# Fitting a minibinder to a bacterial IMP dehydrogenase

A tyrosine stands out on this target, offering a ring to lean on and a hydroxyl to hydrogen-bond with, just along a helix from a pair of phenylalanines. The protein is a bacterial inosine-5'-monophosphate dehydrogenase, or possibly one domain of it, and its partner here is a 93-residue minibinder. All structures and binding outcomes below are computer predictions, not measurements.

Target sequence: MRVEDLMTQKVFTVEPSDMIDRVFFLLHYEKVRHLPVIEKGKVVGIVSDRDLYKALGPKSNSSSITAEGTTELHVLPKKVTHIMHRGVITVTTDTYASKAANLMAENKIGALPVVDAKNKLVGILSATDILKVFAKLEHANEKRVEKIANTHK

Starting binder: SRREERLEYLRRPSKDLAEVFKRKLSREEIEEILRLIIRSLGGDKEALRELLRKIARVVKEDEDLEDIFQFMMRMYQPKDFLRELKKEVEKVL

A model of the two together, with the target as the first chain:
Amino acid sequence: MRVEDLMTQKVFTVEPSDMIDRVFFLLHYEKVRHLPVIEKGKVVGIVSDRDLYKALGPKSNSSSITAEGTTELHVLPKKVTHIMHRGVITVTTDTYASKAANLMAENKIGALPVVDAKNKLVGILSATDILKVFAKLEHANEKRVEKIANTHK
Amino acid sequence: SRREERLEYLRRPSKDLAEVFKRKLSREEIEEILRLIIRSLGGDKEALRELLRKIARVVKEDEDLEDIFQFMMRMYQPKDFLRELKKEVEKVL
Repeated sequence: MRVEDLMTQKVFTVEPSDMIDRVFFLLHYEKVRHLPVIEKGKVVGIVSDRDLYKALGPKSNSSSITAEGTTELHVLPKKVTHIMHRGVITVTTDTYASKAANLMAENKIGALPVVDAKNKLVGILSATDILKVFAKLEHANEKRVEKIANTHK
Repeated sequence: SRREERLEYLRRPSKDLAEVFKRKLSREEIEEILRLIIRSLGGDKEALRELLRKIARVVKEDEDLEDIFQFMMRMYQPKDFLRELKKEVEKVL
């Protein structure tokens, strides 16, 4: 299998100049964990739910919420460019799924932007996408093994 | 448009909160929340403190809503959020 067989083609993205409210909205309402950062049609970074929550800091106890808003906003970065990762590992559509899985495991990353030869975003491959395919293939293998065992009787 | 997207960043969380109020609170309790919102928009800081405590208590057991509420309080001025919340609360009464 190659990356194009597993990847998500509809990809939500942000730009370096976007405010982090767009990141929060997409992560929570579009149910994604990673957003490629695009500038002039090219992948320039990635931002994750972990990056957002690291920038926001620890959750406040509900009893500590102040009436004038939170003082934490006065020190927080507010733009994508301030929280994104620039050293993005990408793959192409014809990259083997096993290589993509190894890149994720070795670098402890949850998603890889998928680009074409011109570094234009064409998809995203997540660890969840790989796990879904593994579950289907392993389930089919388990049924084949069970059928063979039953015919042994 | 980008302008419509930015309105959605305030409207959608406000709608979600109002729906939780409808599910968890009596009509009388929701009316009290609306009165606190109106007083808070008028500059009553005591009303704002009480309102925020009530919202925090309502969302405490729902991790997604608690995250949304915490983010809204960290990112926006209360008046911006409360104008949209008022609209959505009025819809559920």

The binder meets the target mainly through its first and fourth helices. Each step makes one or more substitutions in the current lead, the best design so far, and is judged against it.

## 1. E63W

Binder E63, on helix 4, forms a salt bridge with target loop residue K59. The E63W variant is predicted to bind far less strongly. No reliable pose emerges, perhaps because tryptophan trades a complementary charge for a bulky, neutral ring.

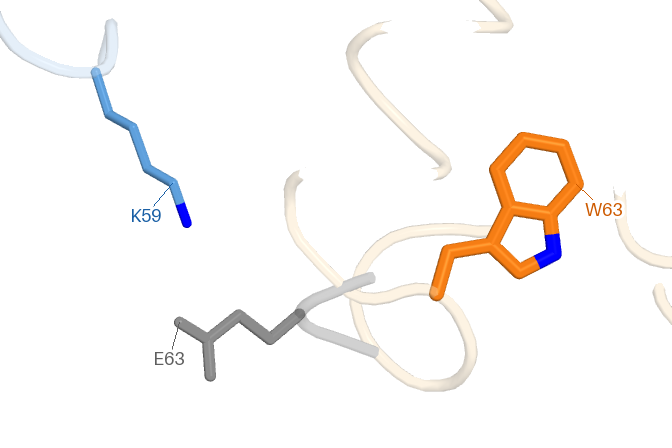
E63W near target K59, laid onto the earlier pose, with the old side chain gray, the new one orange and target residues blue. These views use one predicted model apiece and draw its polar contacts as dashes; the text goes by what most predictions agree on, which may be fewer bonds.

## 2. D16H

Binder D16, on helix 1, hydrogen-bonds to that tyrosine, target Y29, and rests against it. D16H, placed in the current lead, is predicted to shift binding sharply for the worse. The complex has no dependable pose. A small carboxylate may suit the tyrosine better than a larger, mostly neutral imidazole.

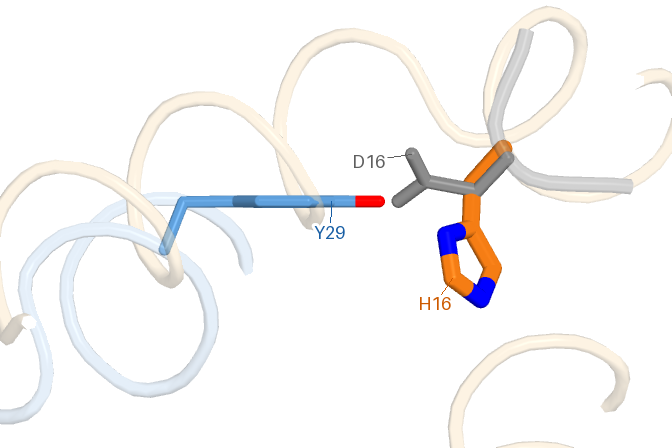
D16H and target Y29, with the variant laid onto the earlier pose.

## 3. M75Y

Binder M75, on helix 4, lies against target I20 and D21. Our model estimates that M75Y boosts binding, so it is carried forward. Tyrosine keeps those contacts and reaches target P77, while binder R74 gains a backbone hydrogen bond with target V75. Although helix 3 and binder F69 give up some packing, the broad ring likely covers this patch better than a flexible methionine.

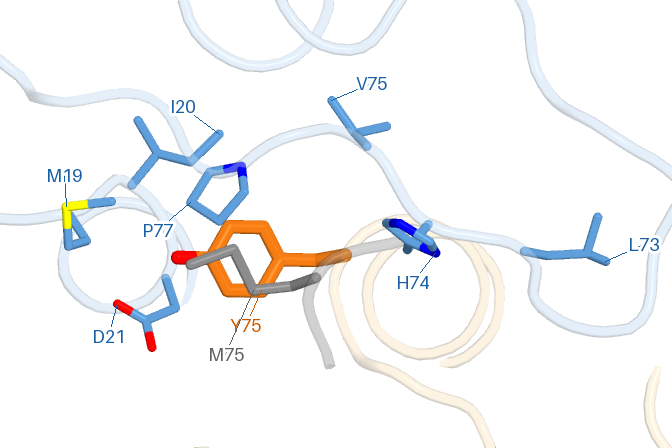
M75Y among target I20, D21, V75, P77 and their neighbors.

## 4. D16H

With Y75 in place, binder D16 still hydrogen-bonds and nestles against target Y29. The D16H variant is expected to bind much less strongly. Again no trustworthy pose appears, suggesting that the gain on helix 4 cannot offset this change on helix 1.

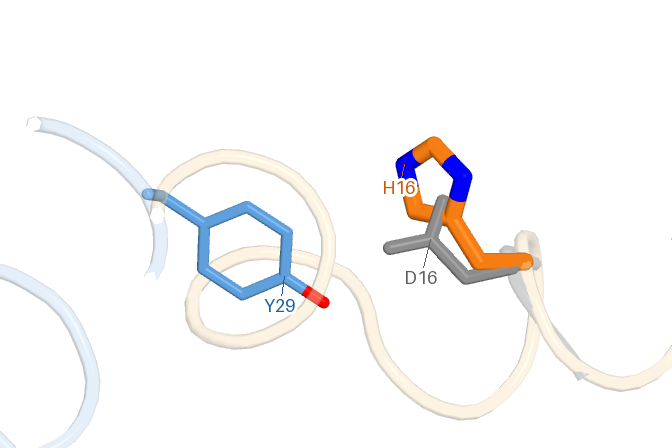
D16H beside target Y29, overlaid on the earlier pose.

## 5. D64E

Binder D64, on helix 4, touches target H28. D64E is predicted to leave binding about where it was, and the lead stands. The longer acid adds a hydrogen bond to target H28 and a salt bridge with target K31. Competition from water and the cost of ordering a longer side chain may cancel the benefit.

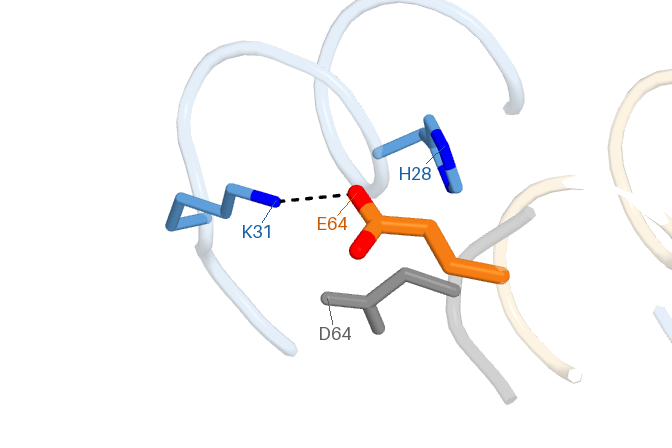
D64E with target H28 and K31.

## 6. R12F and Y76I

Binder R12 lies across target F25 and Y29, while Y76, in the loop after helix 4, hydrogen-bonds to target D21. Our model estimates that R12F with Y76I greatly diminishes binding. No convincing pose remains. Isoleucine cannot replace the tyrosine's hydroxyl, a plausible cause, but neither substitution is tested alone.

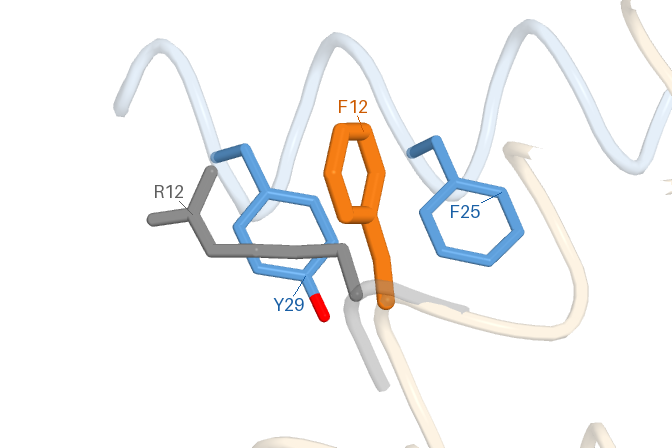
R12F with target F25 and Y29.

## 7. R49K and D64E

Binder R49, on helix 3, contacts target I65, and binder D64 contacts target H28. The R49K/D64E variant is predicted to bind about as strongly, so neither change is kept. The lysine settles on target T66, and the glutamate leaves target H28 for a salt bridge with K31. Both preserve charge, which may make the swaps easy to absorb.

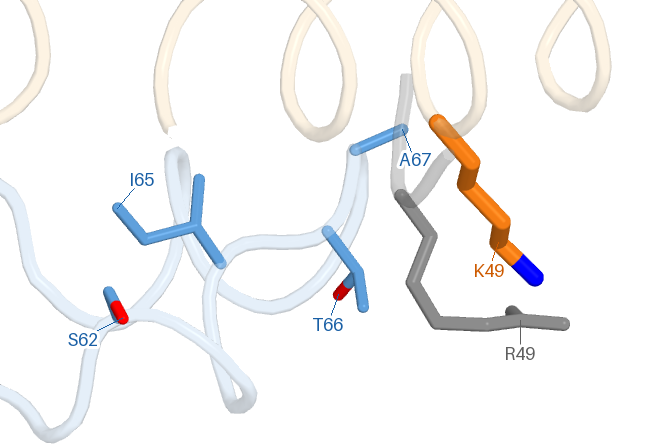
R49K near target S62, I65, T66 and A67.

## 8. E66K

Binder E66, on helix 4, has no lasting contact with the target. E66K is expected to leave binding essentially unchanged, and is set aside. The lysine finds no steady partner either, which likely explains why reversing the charge matters so little, despite some reshuffled contacts elsewhere.

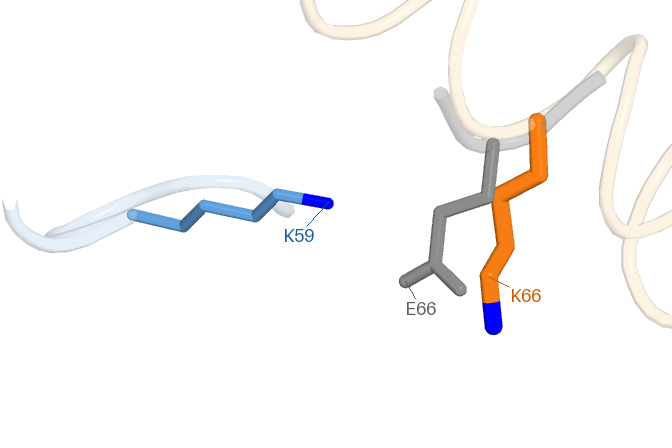
E66K and target K59.

## 9. E8Y and Y9Q

On helix 1, binder E8 touches target F25, while binder Y9 sits against target D21, R22 and F25 and hydrogen-bonds to R22. Our model estimates that E8Y with Y9Q severely diminishes binding. It cannot place the variant with confidence. Losing the well-seated ring at position 9 is a reasonable suspect, though crowding from the new ring at 8 could also contribute.

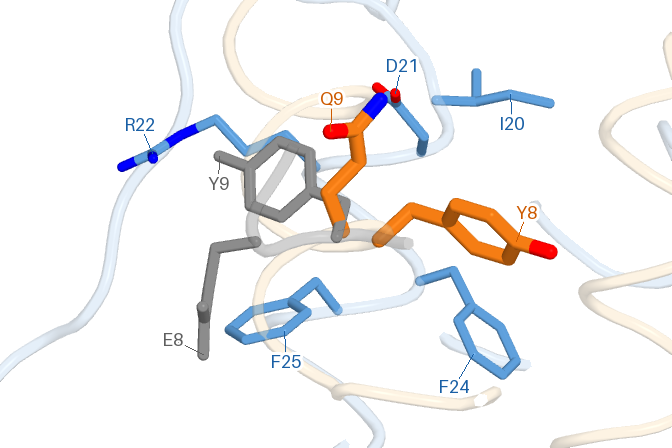
E8Y and Y9Q near target D21, R22 and F25, laid onto the earlier pose.

## 10. R12Q

Binder R12 spans target F25 and Y29. The R12Q variant is expected to bind about as strongly, and the lead is unchanged. Glutamine keeps only the Y29 contact, and the pose shifts, bringing binder P13 and F71 onto target F25. Those neighbors may compensate, and a positive charge seems dispensable here.

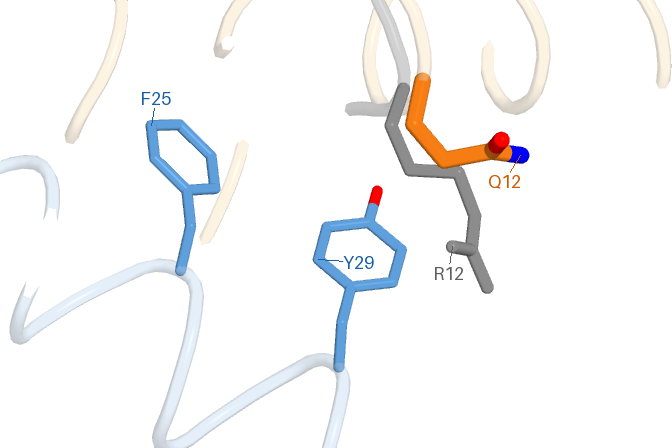
R12Q beside target F25 and Y29.

## 11. D16F and R53D

Binder D16 holds target Y29, while binder R53, on helix 3, has no consistent partner on the target. D16F with R53D is predicted to shift binding steeply downward. The pose becomes uncertain. Phenylalanine cannot make the aspartate's hydrogen bond, in keeping with the earlier sensitivity at 16, but the charge reversal may share the blame.

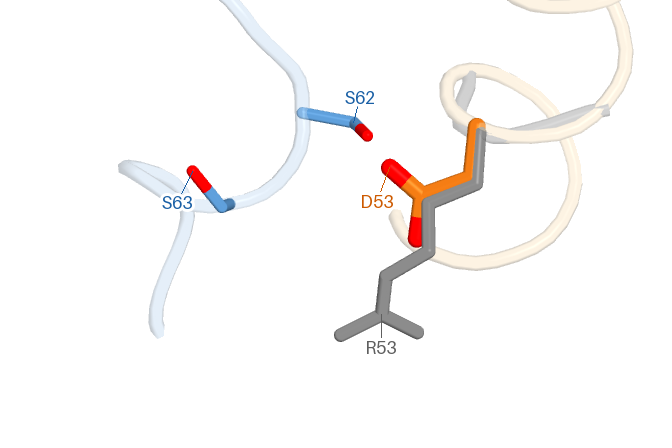
R53D near target S62 and S63, laid onto the earlier pose.

## 12. S14N

Binder S14, on helix 1, makes no steady target contact. Our model estimates that S14N diminishes binding drastically. Asparagine makes none either, yet the pose shifts: binder E8 and R12 slip off target F25, and binder D16 no longer packs against target Y29. Direct contacts don't explain this, though the larger side chain may disturb how helix 1 sits.

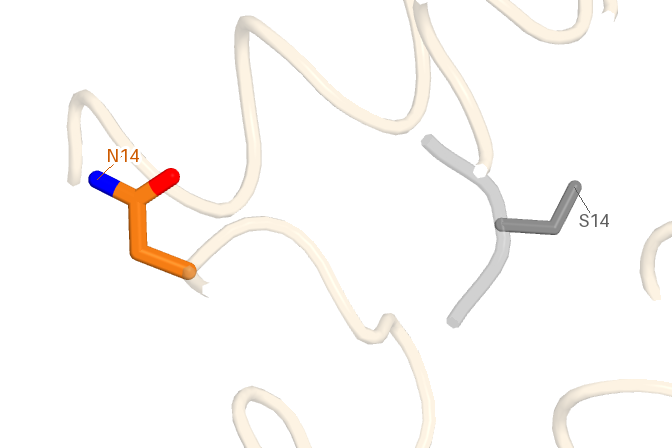
S14N, with the old binder laid onto the new pose and no target residue close enough to draw.

## 13. D67F and P78K

Binder D67, on helix 4, forms a salt bridge with target K59, while binder P78, on helix 5, has no regular target contact. The D67F/P78K variant is predicted to bind far less strongly. No credible pose results. As in step 1, an acid facing target K59 has become aromatic, but removing the proline could also unsettle the binder's fold.

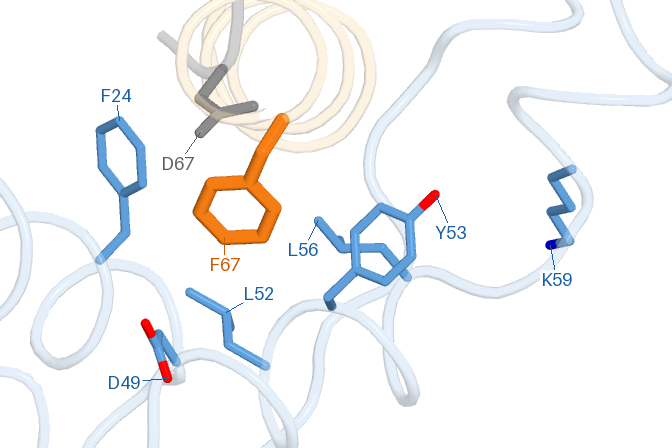
D67F among target F24, Y53, L56, K59 and their neighbors.

## 14. P13M and M73V

Binder P13 touches target Y29, and binder M73, on helix 4, only grazes target S60, L73 and H74. Together, P13M and M73V are predicted to shift binding favorably, and both join the lead. M13 reaches target F24 as well as Y29, while V73 tucks against target I65. A few contacts elsewhere disappear, including the backbone bond gained in step 3. Better nonpolar fit is a likely explanation, but the credit cannot be divided.

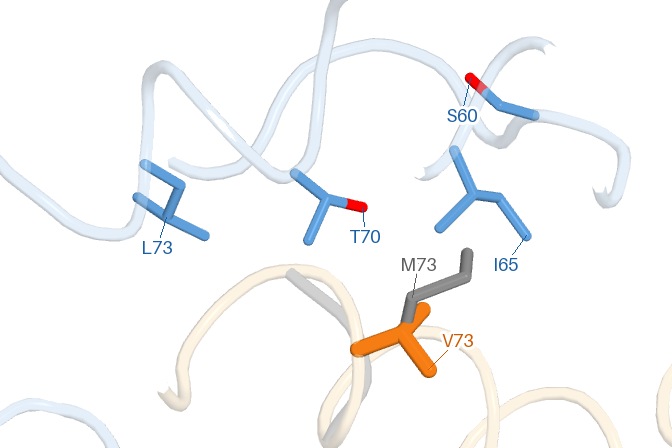
M73V with target S60, I65, T70 and L73.

## 15. D16H

In the new lead, binder D16 retains its hydrogen bond and packing with target Y29. Our model estimates that D16H diminishes binding, so aspartate stays. This time a pose holds, with histidine keeping the hydrogen bond but losing the packing. Aspartate's advantage may therefore lie in its close fit or charge, beyond simply making the bond.

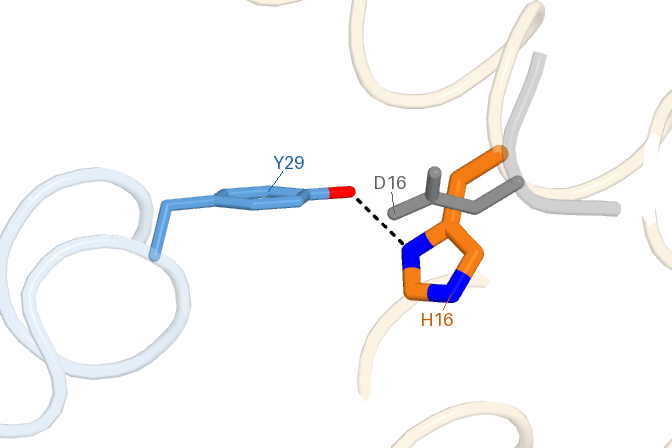
D16H next to target Y29.

## 16. Y75M

Binder Y75 covers target I20 and D21, and Y75M restores the original residue. This variant is predicted to bind less strongly, so tyrosine stays. Methionine touches target I20 but misses D21. Mirroring step 3, this supports the idea that the ring fills the spot better.

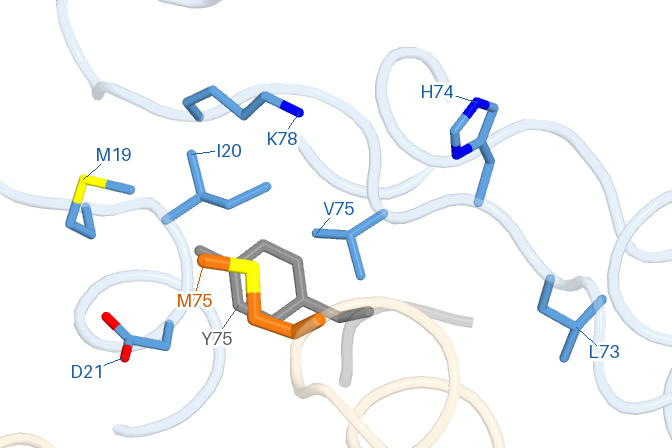
Y75M near target I20, D21, H74 and V75.

## 17. D16H and D64E

Binder D16 engages target Y29, while binder D64 now both touches target H28 and pairs with target K31. D16H with D64E is predicted to shift binding unfavorably, and is not kept. Each keeps its polar bond but loses its packing. D16H alone gives a similar result, so it likely accounts for the decline, with no apparent rescue from the glutamate.

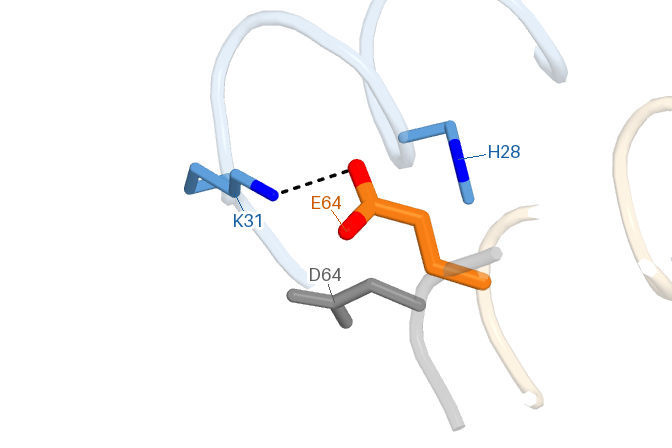
D64E beside target H28 and K31.

## 18. Y75V and Y76R

Binder Y75 rests on target I20 and D21, while binder Y76 hydrogen-bonds to target D21 and, through a backbone bond, to target H74. Our model estimates that Y75V with Y76R greatly diminishes binding. Valine finds no steady contact, arginine merely brushes target V75, L76 and K78, and binder Y9 loses its hold on target D21 and R22. The tyrosines seem to anchor this end of the interface, although their shares cannot be separated here.

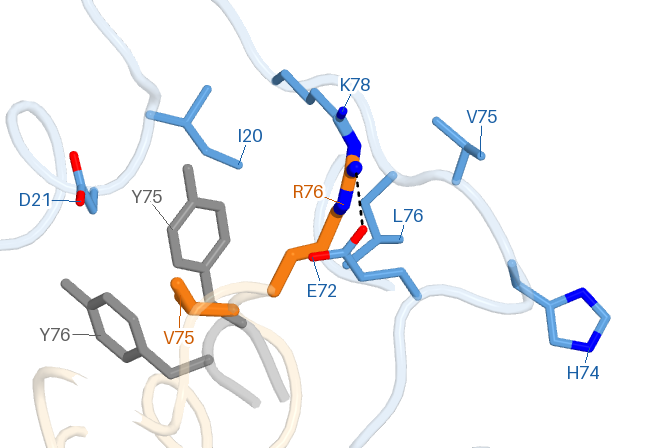
Y75V and Y76R near target I20, D21, V75, L76 and K78.

## What this target wants

The best design is the lead from step 14, carrying P13M, M73V and M75Y. It has a confidently modelled interface and is predicted to bind far better than the starting binder.

Final binder: SRREERLEYLRRMSKDLAEVFKRKLSREEIEEILRLIIRSLGGDKEALRELLRKIARVVKEDEDLEDIFQFMVRYYQPKDFLRELKKEVEKVL

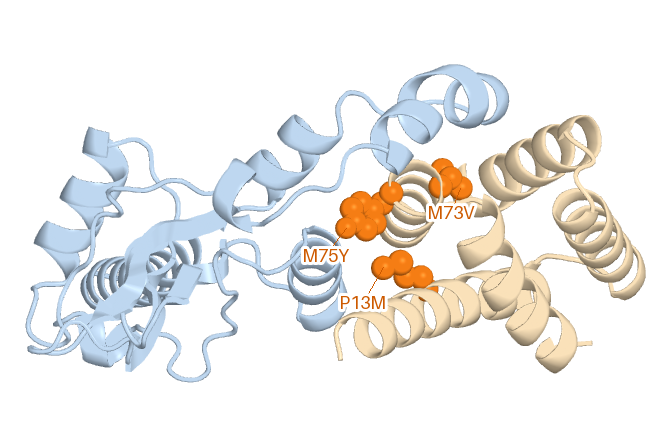
The final complex, with the target pale blue, the binder pale orange and the side chains that differ from the start as orange spheres.

The predictions favor covering the target's I20-to-Y29 stretch with aromatic and nonpolar side chains. Binder Y9 lies over target D21, R22 and F25, binder I68 and F71 meet target F24, and binder Y75 covers target I20 and D21. Tyrosine at 75 is the best-supported gain, while methionine at 13 and valine at 73 are supported only as a pair.

Around that patch, they favor keeping the binder's polar partners: a small acid at 16 for target Y29, tyrosine at 76 for target D21, and acids at 63 and 67 near target K59. The evidence for 67 and 76, as for 9, comes from paired substitutions. Binder R74 also hydrogen-bonds to the target backbone from L56 to P58, though it is never varied.

Binder positions 12, 49, 64 and 66 accept the polar swaps tried, without predicted gain. The changes to avoid are rings in place of the acids at 16, 63 and probably 67, removal of the interface tyrosines, and asparagine at 14, where even a residue with no steady target contact appears to matter.